# Nanobody variants against a bacterial sulfurtransferase

Target sulfurtransferase: MAQICGAEVDEEGFLVDLKDWNEDICKQMAADDGVELTDEHWDVINFLREYFEEYQIAPAVRVLTKAIAKRMGKDKGNSKYLYSLFPYGPGKQGCRFAGLPKPTGCI

Starting nanobody, numbered sequentially along the chain: QLQLVESGGGLVQAGGSMRLSCAASGFTYSSWMGWHRQAPGKQRELVAKIAIFGIKYDDSVKGRFTISRDNTKNTVYLQMNSLKVEDTAVYYCAALYYSGASRTIYWGQGTQVTVSS

Predicted structure:
Amino acid sequence: MAQICGAEVDEEGFLVDLKDWNEDICKQMAADDGVELTDEHWDVINFLREYFEEYQIAPAVRVLTKAIAKRMGKDKGNSKYLYSLFPYGPGKQGCRFAGLPKPTGCI
Amino acid sequence: QLQLVESGGGLVQAGGSMRLSCAASGFTYSSWMGWHRQAPGKQRELVAKIAIFGIKYDDSVKGRFTISRDNTKNTVYLQMNSLKVEDTAVYYCAALYYSGASRTIYWGQGTQVTVSS
């Protein structure tokens, strides 16, 4: 079975047990994708994790862009900026890095 | 040095109003800030919290309490109206702070609110 930092992952690299998530796993996932984590990445990852803790579902892209606009400025509250942080998709890649379930629907 | 300082508690008659303040220092950003309370013989429980994605109130205070945040002073407020004896408790300010993946909840020292009939 596939592992990352000793934790089990599925075929797409999502954690099988979400409780396994930690900073080292997140960093390794990013390194495997060629993404250098910045403070801006952590702002998004932490938002995703707090939102999921509250609502038990990943936020819609519109919810995420509104939050980023408030945190980083309106010029960054858009899909173009989010793809600059998460080139393989801010929904799917963002949730994987945040240790959340694979998003459902059209993400 | 991350610190939360509460103020504004005291004695008030039932039906009255009181405003609590919590000034945060040393925080560059917090995920949420809020208020919890602990009545005698009971567990500490959420009263209200304010996060970037919304505000949440305990059902027992909806319509009577209002949380707000002044980002320029890094201060959160709890306006308490129509106070009841059962609102008597120690009220604690709390804030969630992140450093990378590291998650810490900071607590203030608490301020006593006593509602007399």
């Amino acid at each position: 079975m596939a592992q990352i930092c000793g934790a089990e992952v599925d075929e797409e690299g999502f954690l099988v047990d979400l409780k396994d998530w930690n900073e080292d796993i997140c960093k390794q996932m990013a390194a495997d994708d060629g993404v250098e984590l910045t403070d801006e990445h952590w702002d998004v990852i932490n938002f995703l994790r707090e939102y999921f803790e509250e609502y038990q579902i990943a936020p819609a892209v519109r919810v995420l862009t509104k939050a980023i606009a408030k945190r980083m400025g309106k010029d960054k509250g858009n899909s173009k900026y989010l793809y600059s942080l998460f080139p393989y998709g801010p929904g799917k890649q963002g949730c994987r890095f945040a240790g959340l379930p694979k998003p459902t629907g059209c993400i | 040095q991350l610190q939360l300082v509460e103020s504004g508690g005291g004695l008030v008659q039932a039906g009255g109003s009181m405003r609590l303040s919590c000034a945060a220092s040393g925080f560059t950003y917090s995920s949420w800030m809020g208020w919890h309370r602990q009545a005698p013989g009971k567990q500490r429980e959420l009263v209200a919290k304010i996060a970037i994605f919304g505000i949440k109130y305990d059902d027992s205070v909806k319509g009577r309490f209002t949380i707000s945040r002044d980002n320029t002073k890094n201060t959160v407020y709890l306006q308490m109206n129509s106070l009841k004896v059962e609102d008597t408790a120690v009220y604690y300010c709390a804030a969630l702070y992140y450093s990378g993946a590291s998650r810490t909840i900071y607590w203030g020292q608490g301020t006593q609110v006593t509602v007399s009939s």

Every structure and outcome here comes from computation, and none has been measured.

## Ala101Tyr

The binder's Ala101, in CDR3, rests against target Trp21, Glu23 and Trp42. What does tyrosine do there?

The variant is less likely to bind, by the model, so the starting design remains the current lead. No reliable binding arrangement emerges, perhaps because the ring is too large for the space.

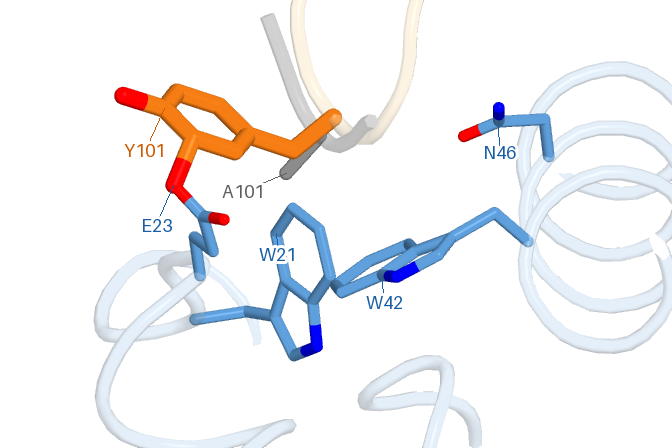
Ala101Tyr is shown with the old side chain gray, the new one orange, and target Trp21, Glu23, Trp42 and Asn46 blue. The close-ups each come from a single predicted structure, whose polar contacts are dashed; the text follows the consensus of the predictions, so the two can differ.

## Phe53Asn + Leu96His

Phe53 in CDR2 lies against target Phe47, Glu50, Tyr51, Glu54 and Tyr55, while Leu96 in CDR3 meets Glu50. How do polar replacements fare?

The modelled interaction gets weaker, and the binder's placement becomes uncertain. Losing a ring from an aromatic patch is a plausible cause, though either edit could contribute.

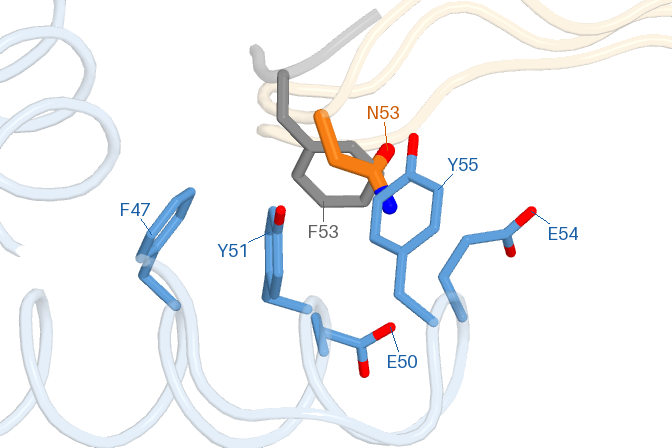
Phe53Asn is overlaid on the earlier pose, near target Phe47, Tyr51 and Tyr55.

## Ile52Trp

Ile52 in CDR2 touches target Phe47, Ala67, Lys70 and Arg71, with a backbone hydrogen bond to Lys70. What follows from a much larger side chain?

The prediction hardly moves, and the current lead stays. Trp52 keeps the other neighbours but loses target Lys70. Target Glu50 gains a hydrogen bond from binder Ser31 and loses its salt bridge to binder Arg103, so the changes may offset one another.

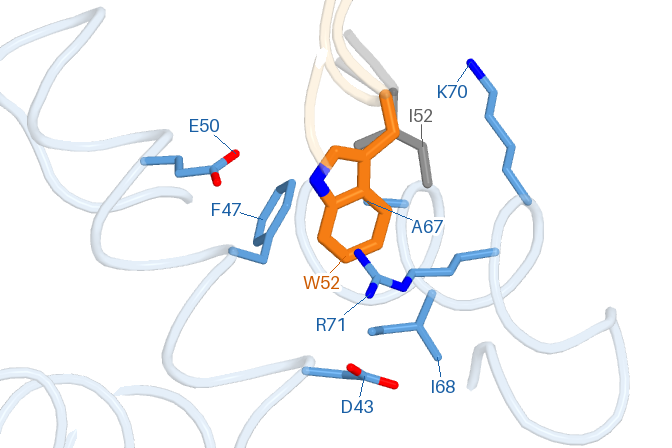
Ile52Trp appears among target Phe47, Ala67, Lys70 and Arg71.

## Ile52Pro

What if compact, rigid proline takes over from Ile52 against those same target residues?

The edit is predicted to be harmless, but brings no gain and is not kept. Pro52 only grazes target Phe47, Ala67 and Lys70, and the same exchange of bonds occurs at Glu50. Isoleucine's hydrophobic packing apparently contributes little.

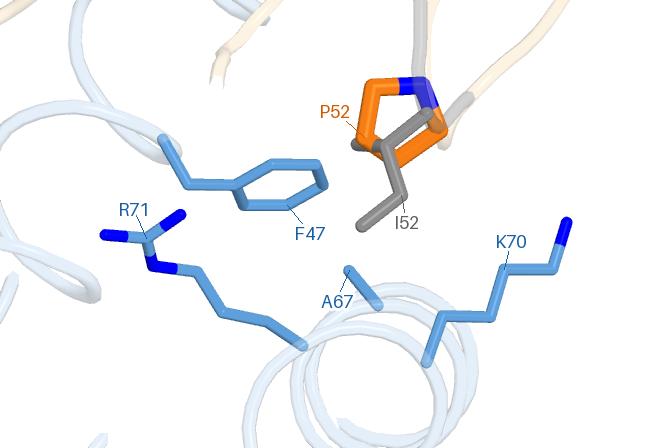
Ile52Pro is drawn with target Phe47, Ala67, Lys70 and Arg71.

## Ile52Asp

Among the target residues that binder Ile52 touches, Lys70 and Arg71 are positively charged. How does aspartate compare?

The result is a large predicted gain, and this variant becomes the current lead. Asp52 keeps the backbone hydrogen bond and packing with target Lys70 but gives up the other contacts. A short acidic side chain probably suits the positive surroundings, although no salt bridge appears at this position in the model.

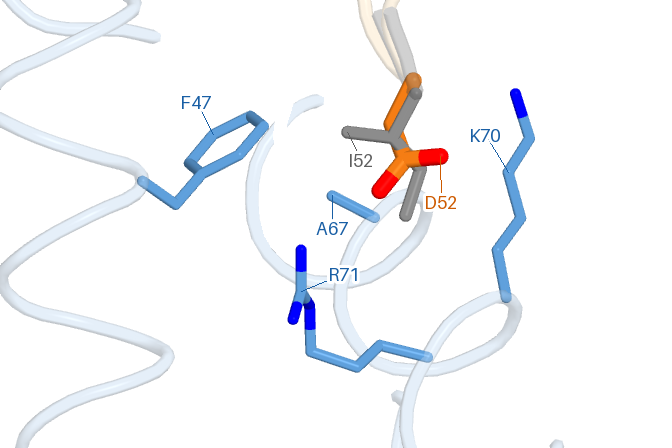
Ile52Asp sits beside target Phe47, Ala67, Lys70 and Arg71.

## Gly100Leu

Gly100 in CDR3 makes a backbone hydrogen bond to target Asn46. What happens when it acquires a branched, hydrophobic side chain?

The modelled interface deteriorates sharply, leaving no dependable docking. Leucine may be a poor match for the nearby acidic surface, or it may disturb the loop's shape.

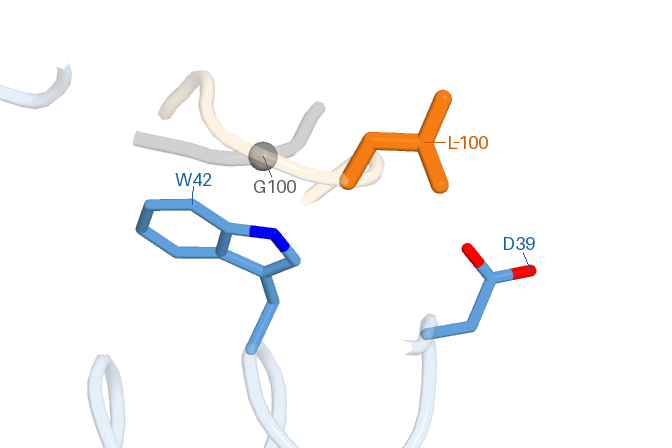
Gly100Leu is shown near target Asp39 and Trp42.

## Asp52Glu

The binder's Asp52 leans on target Lys70 and forms a backbone hydrogen bond with it. Does it matter if the acid is one carbon longer?

The edit is predicted to be harmful, so Asp52 stays. Glu52 retains the hydrogen bond and even forms a salt bridge with target Arg71, but no longer packs against Lys70. Side-chain length seems to matter as well as charge.

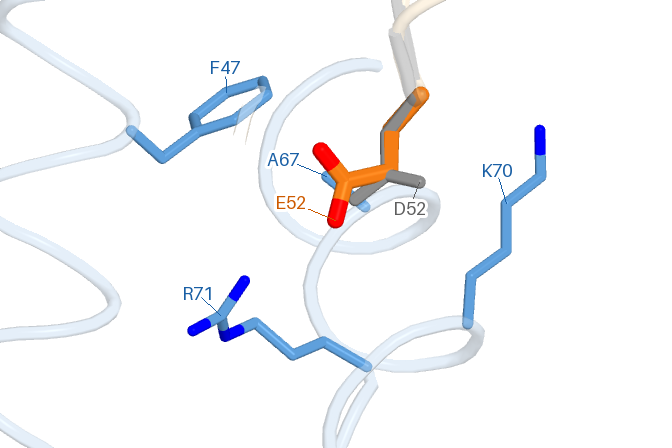
Asp52Glu is pictured with target Phe47, Ala67, Lys70 and Arg71.

## Phe53Trp

The binder's Phe53 occupies the patch formed by target Phe47, Glu50, Tyr51, Glu54 and Tyr55. How does a larger aromatic side chain do?

It brings a predicted loss. Trp53 holds most of the patch but loses contact with Glu54, suggesting that phenylalanine's shape fits more closely.

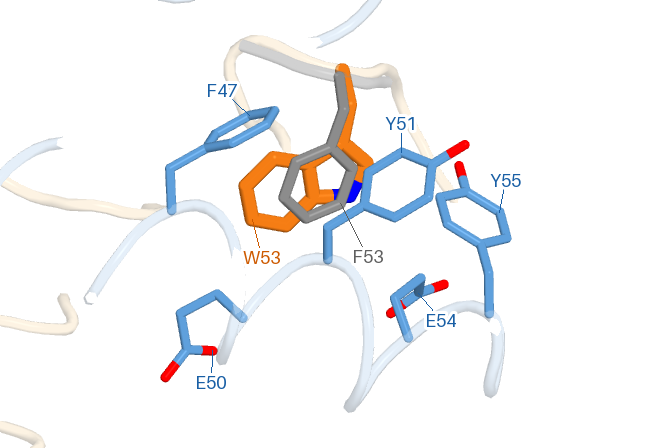
Phe53Trp faces target Phe47, Glu50, Tyr51, Glu54 and Tyr55.

## Asp52Met + Leu96His

Binder Asp52 contacts target Lys70, and binder Leu96 lies against target Glu50. What comes of methionine and histidine in their places?

The modelled interaction weakens despite added contacts. Met52 reaches target Phe47 and Ala67 while holding Lys70, His96 hydrogen-bonds to Glu50, and binder Arg103 gains a salt bridge with target Glu53. Losing aspartate's charge may outweigh all this, though the two edits cannot be separated here.

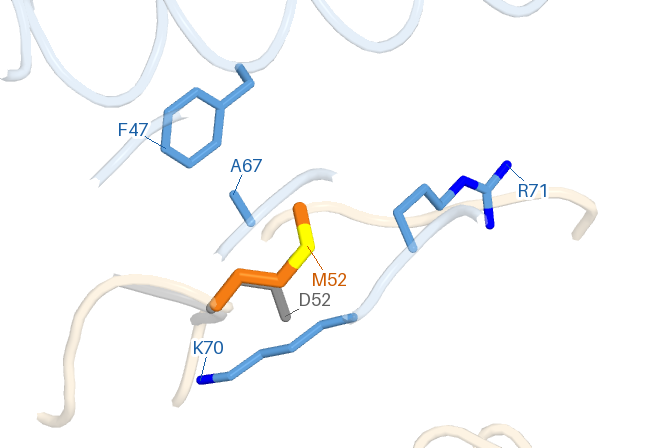
Asp52Met appears with target Phe47, Ala67, Lys70 and Arg71.

## Phe53Asp + Lys56Thr

In CDR2, Phe53 covers the target's aromatic patch and Lys56 forms a salt bridge with target Glu54. What is the effect of making this loop more negative?

By the model, the variant is far less likely to bind, and it finds no convincing position. The pair removes a ring and a positive charge, and Asp53 may also repel target Glu50 and Glu54.

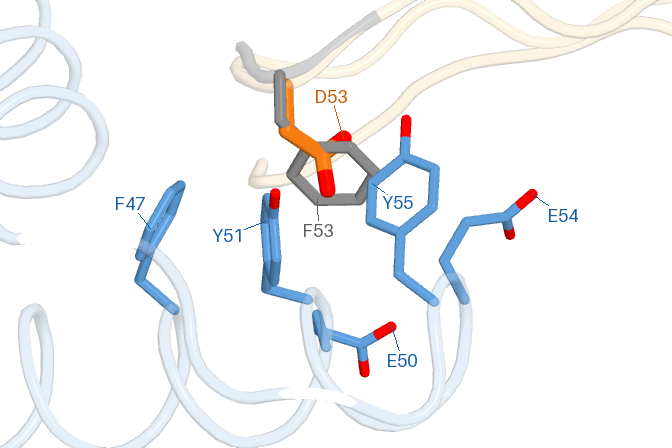
Phe53Asp is laid onto the earlier pose beside target Phe47, Glu50, Tyr51, Glu54 and Tyr55.

## Lys56Tyr + Gly100Ser

Binder Lys56 pairs with target Glu54, while the backbone of binder Gly100 bonds to target Asn46. How do tyrosine and serine perform?

The predicted loss is large, and the complex is too uncertain to read contacts from. Tyrosine cannot make the salt bridge, and serine might alter the CDR3 loop. Either or both could be responsible.

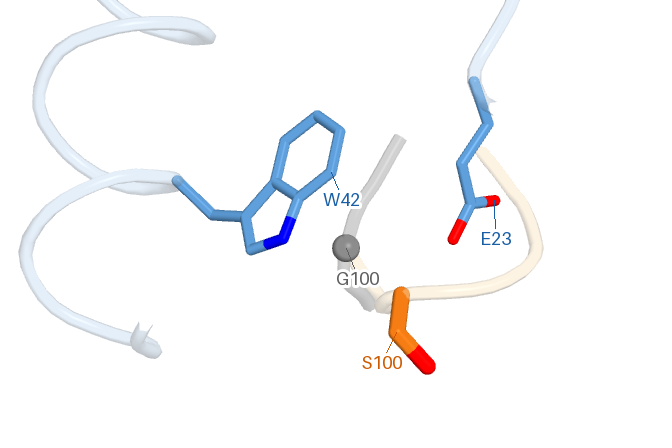
Gly100Ser is superimposed on the earlier pose near target Glu23 and Trp42.

## Gly100Pro + Ala101Leu

In CDR3, Gly100 bonds to target Asn46 and Ala101 nestles against Trp21, Glu23 and Trp42. What if both neighbours change together?

The modelled interaction gets much weaker, with no settled binding mode. Proline restricts the backbone and lacks an amide hydrogen, which could upset the loop, while leucine may crowd the space that alanine fills.

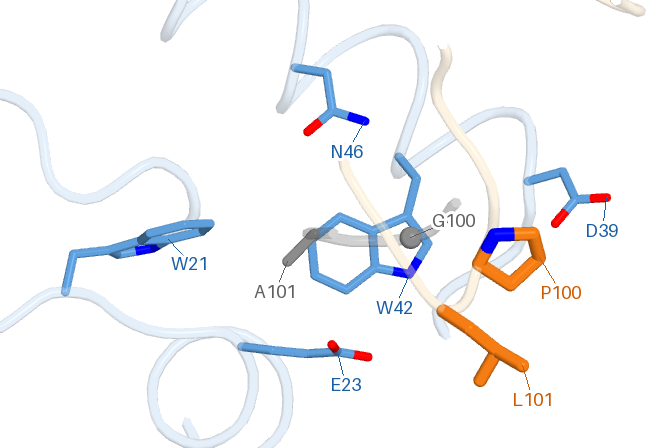
Gly100Pro + Ala101Leu is overlaid on the earlier pose with target Trp21, Glu23, Trp42 and Asn46.

## Asp52Leu + Lys56Tyr

The charged CDR2 residues Asp52 and Lys56 meet target Lys70 and Glu54, respectively. How does the binder fare with both uncharged?

The modelled interface deteriorates. Leu52 touches target Phe47, Ala67 and Lys70 and keeps the backbone bond, but Tyr56 finds no lasting partner. Elsewhere, binder Ser31, Ala101 and Arg103 gain polar contacts with target Glu50, Glu23 and Glu53, respectively, while binder Leu96 and Arg103 let go of Glu50. Poorer charge matching is a likely explanation.

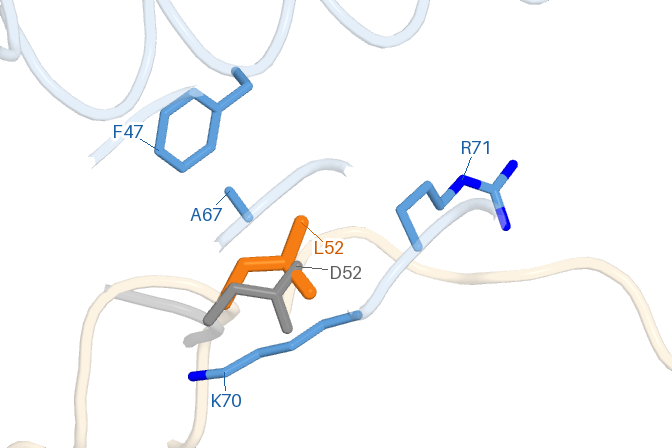
Asp52Leu is drawn beside target Phe47, Ala67, Lys70 and Arg71.

## Tyr98His

Tyr98 in CDR3 lies against target Asn46 and Glu50 and hydrogen-bonds to the latter. What does a smaller polar ring do?

The variant is about as likely to bind, by the model, and the current lead keeps Tyr98. His98 makes the same contacts, so either ring seems able to fill this role.

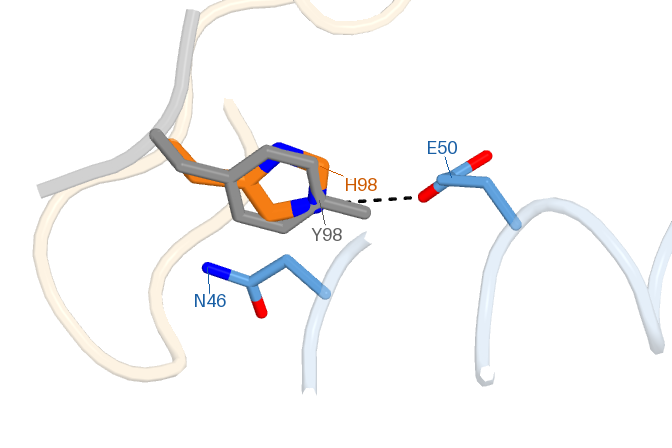
Tyr98His is shown with target Asn46 and Glu50.

## Tyr29Gln + Phe53Lys

Tyr29 in CDR1 rests on target Arg71, and binder Phe53 sits in the aromatic patch. What happens when flexible polar chains replace both rings?

The pair is predicted to be very harmful, and the binder cannot be placed with confidence. Any attraction between Lys53 and the target's glutamates apparently fails to make up for the lost ring packing.

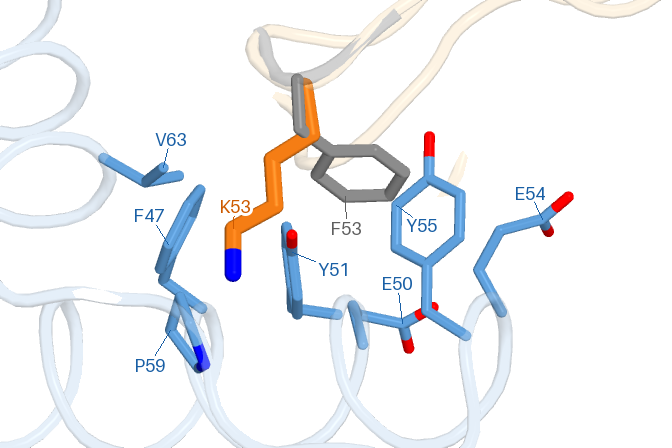
Phe53Lys is laid onto the earlier pose among target Phe47, Glu50, Tyr51, Glu54 and Tyr55.

## Trp32Asp + Asp52Ile

Trp32 in CDR1 only brushes target Glu50, while binder Asp52 holds target Lys70. What results from an acid at 32 and a return to isoleucine at 52?

A large predicted loss follows, without a trustworthy arrangement of the complex. Isoleucine alone has already ranked far below aspartate at 52. Asp32 may add repulsion from target Glu50, but its share is unknown.

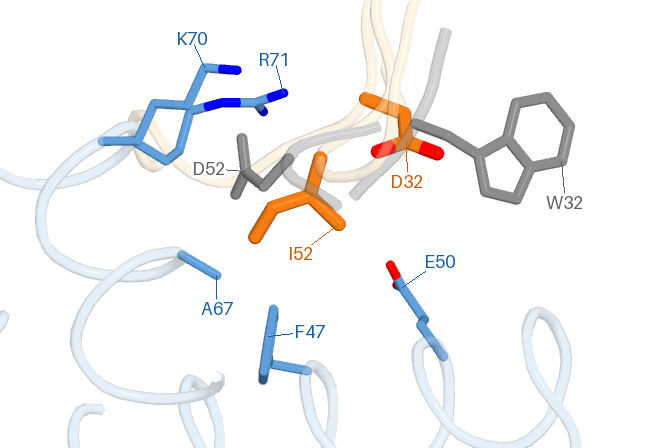
Trp32Asp + Asp52Ile appears with target Phe47, Glu50, Ala67, Lys70 and Arg71.

## Ser31Arg + Leu96Tyr

Ser31 in CDR1 lightly touches target Glu50 and Arg71, and binder Leu96 also meets Glu50. How do larger residues fare at both sites?

The modelled interface deteriorates badly, and no clear docking remains. Crowding around target Glu50 is one possible cause, and repulsion between binder Arg31 and target Arg71 is another.

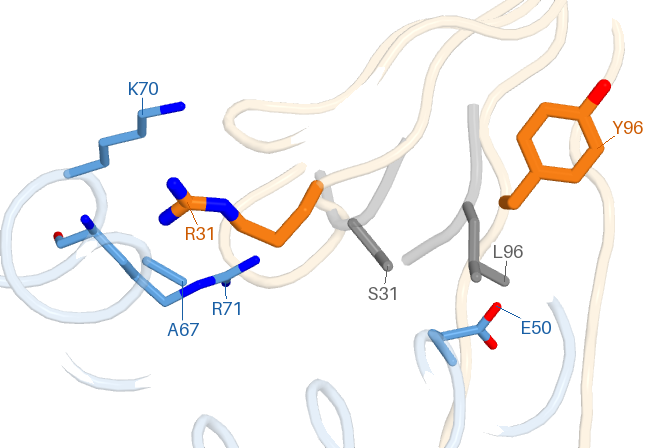
Ser31Arg + Leu96Tyr is superimposed on the earlier pose near target Glu50, Ala67, Lys70 and Arg71.

## Ser31Gly + Gly100Arg

Binder Ser31 skims target Glu50 and Arg71, and binder Gly100 bonds through its backbone to target Asn46. What if the first loses its side chain and the second gains a long, positive one?

The modelled interaction gets stronger, making this the current lead. Arg100 keeps the Asn46 bond, lies against target Glu23 and Trp42, and forms a salt bridge with Glu23, although the target's positive Lys27 is close by. Gly31 makes only faint contact with Glu50.

Binder Ser30 and Trp32 gain backbone hydrogen bonds to target Arg71 and Glu50, respectively, and Trp32 now packs against Glu50. That glutamate loses its packing with binder Tyr98 and its salt bridge with binder Arg103. Arginine may supply a charge pairing that leucine, serine and proline cannot, while glycine may let CDR1 settle closer. Neither edit is tested alone, so the credit belongs to the pair.

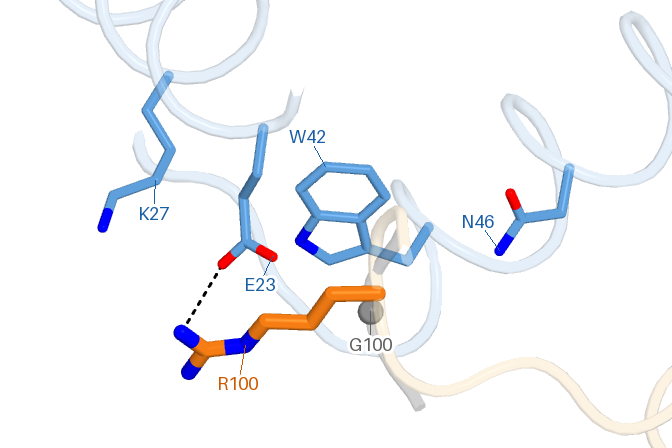
Gly100Arg is pictured with target Glu23, Lys27, Trp42 and Asn46.

## Ser31Gly + Ile52Asp + Gly100Arg

The best design overall carries these three edits: QLQLVESGGGLVQAGGSMRLSCAASGFTYSGWMGWHRQAPGKQRELVAKIADFGIKYDDSVKGRFTISRDNTKNTVYLQMNSLKVEDTAVYYCAALYYSRASRTIYWGQGTQVTVSS

By the model, it is far more likely to bind than the start, and its interface is predicted with moderate confidence. Here binder Asp52 keeps its backbone bond to target Lys70, touches Phe47 and forms a salt bridge with Arg71.

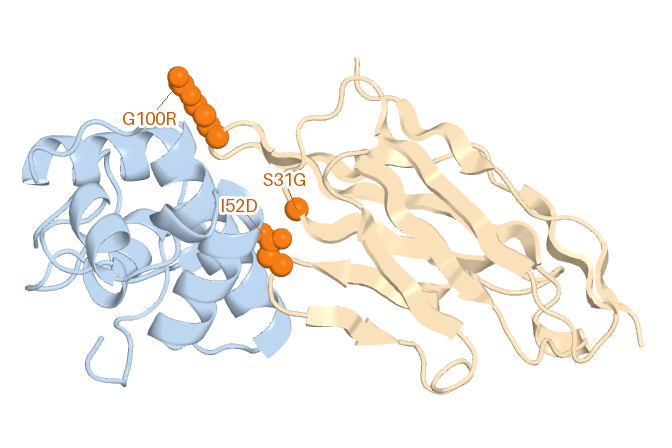
The final complex shows the target in pale blue and the binder in pale orange, with side chains that differ from the start as orange spheres.

## What this target wants from a binder

In CDR2, the predictions favor phenylalanine at 53 against target Phe47, Tyr51 and Tyr55, and a short acid at 52 beside target Lys70 and Arg71. Positive side chains meet the target's acidic surface: binder Lys49 and Lys56 pair with Glu54, and binder Arg103 with Glu53, though none of these is varied alone.

In CDR3, they favor small alanine at 101 and a hydrogen-bonding ring, tyrosine or histidine, at 98. Arginine at 100, reaching target Glu23, is favored together with glycine at 31 in CDR1.

They argue against replacing Phe53, adding bulk at 101, putting leucine at 100, or exchanging Asp52 for a longer acid or a hydrophobic residue. Variants that replace Lys56 or Leu96 also rank lower, always alongside another edit. Matching charge and shape appears to count for more than simply adding contacts.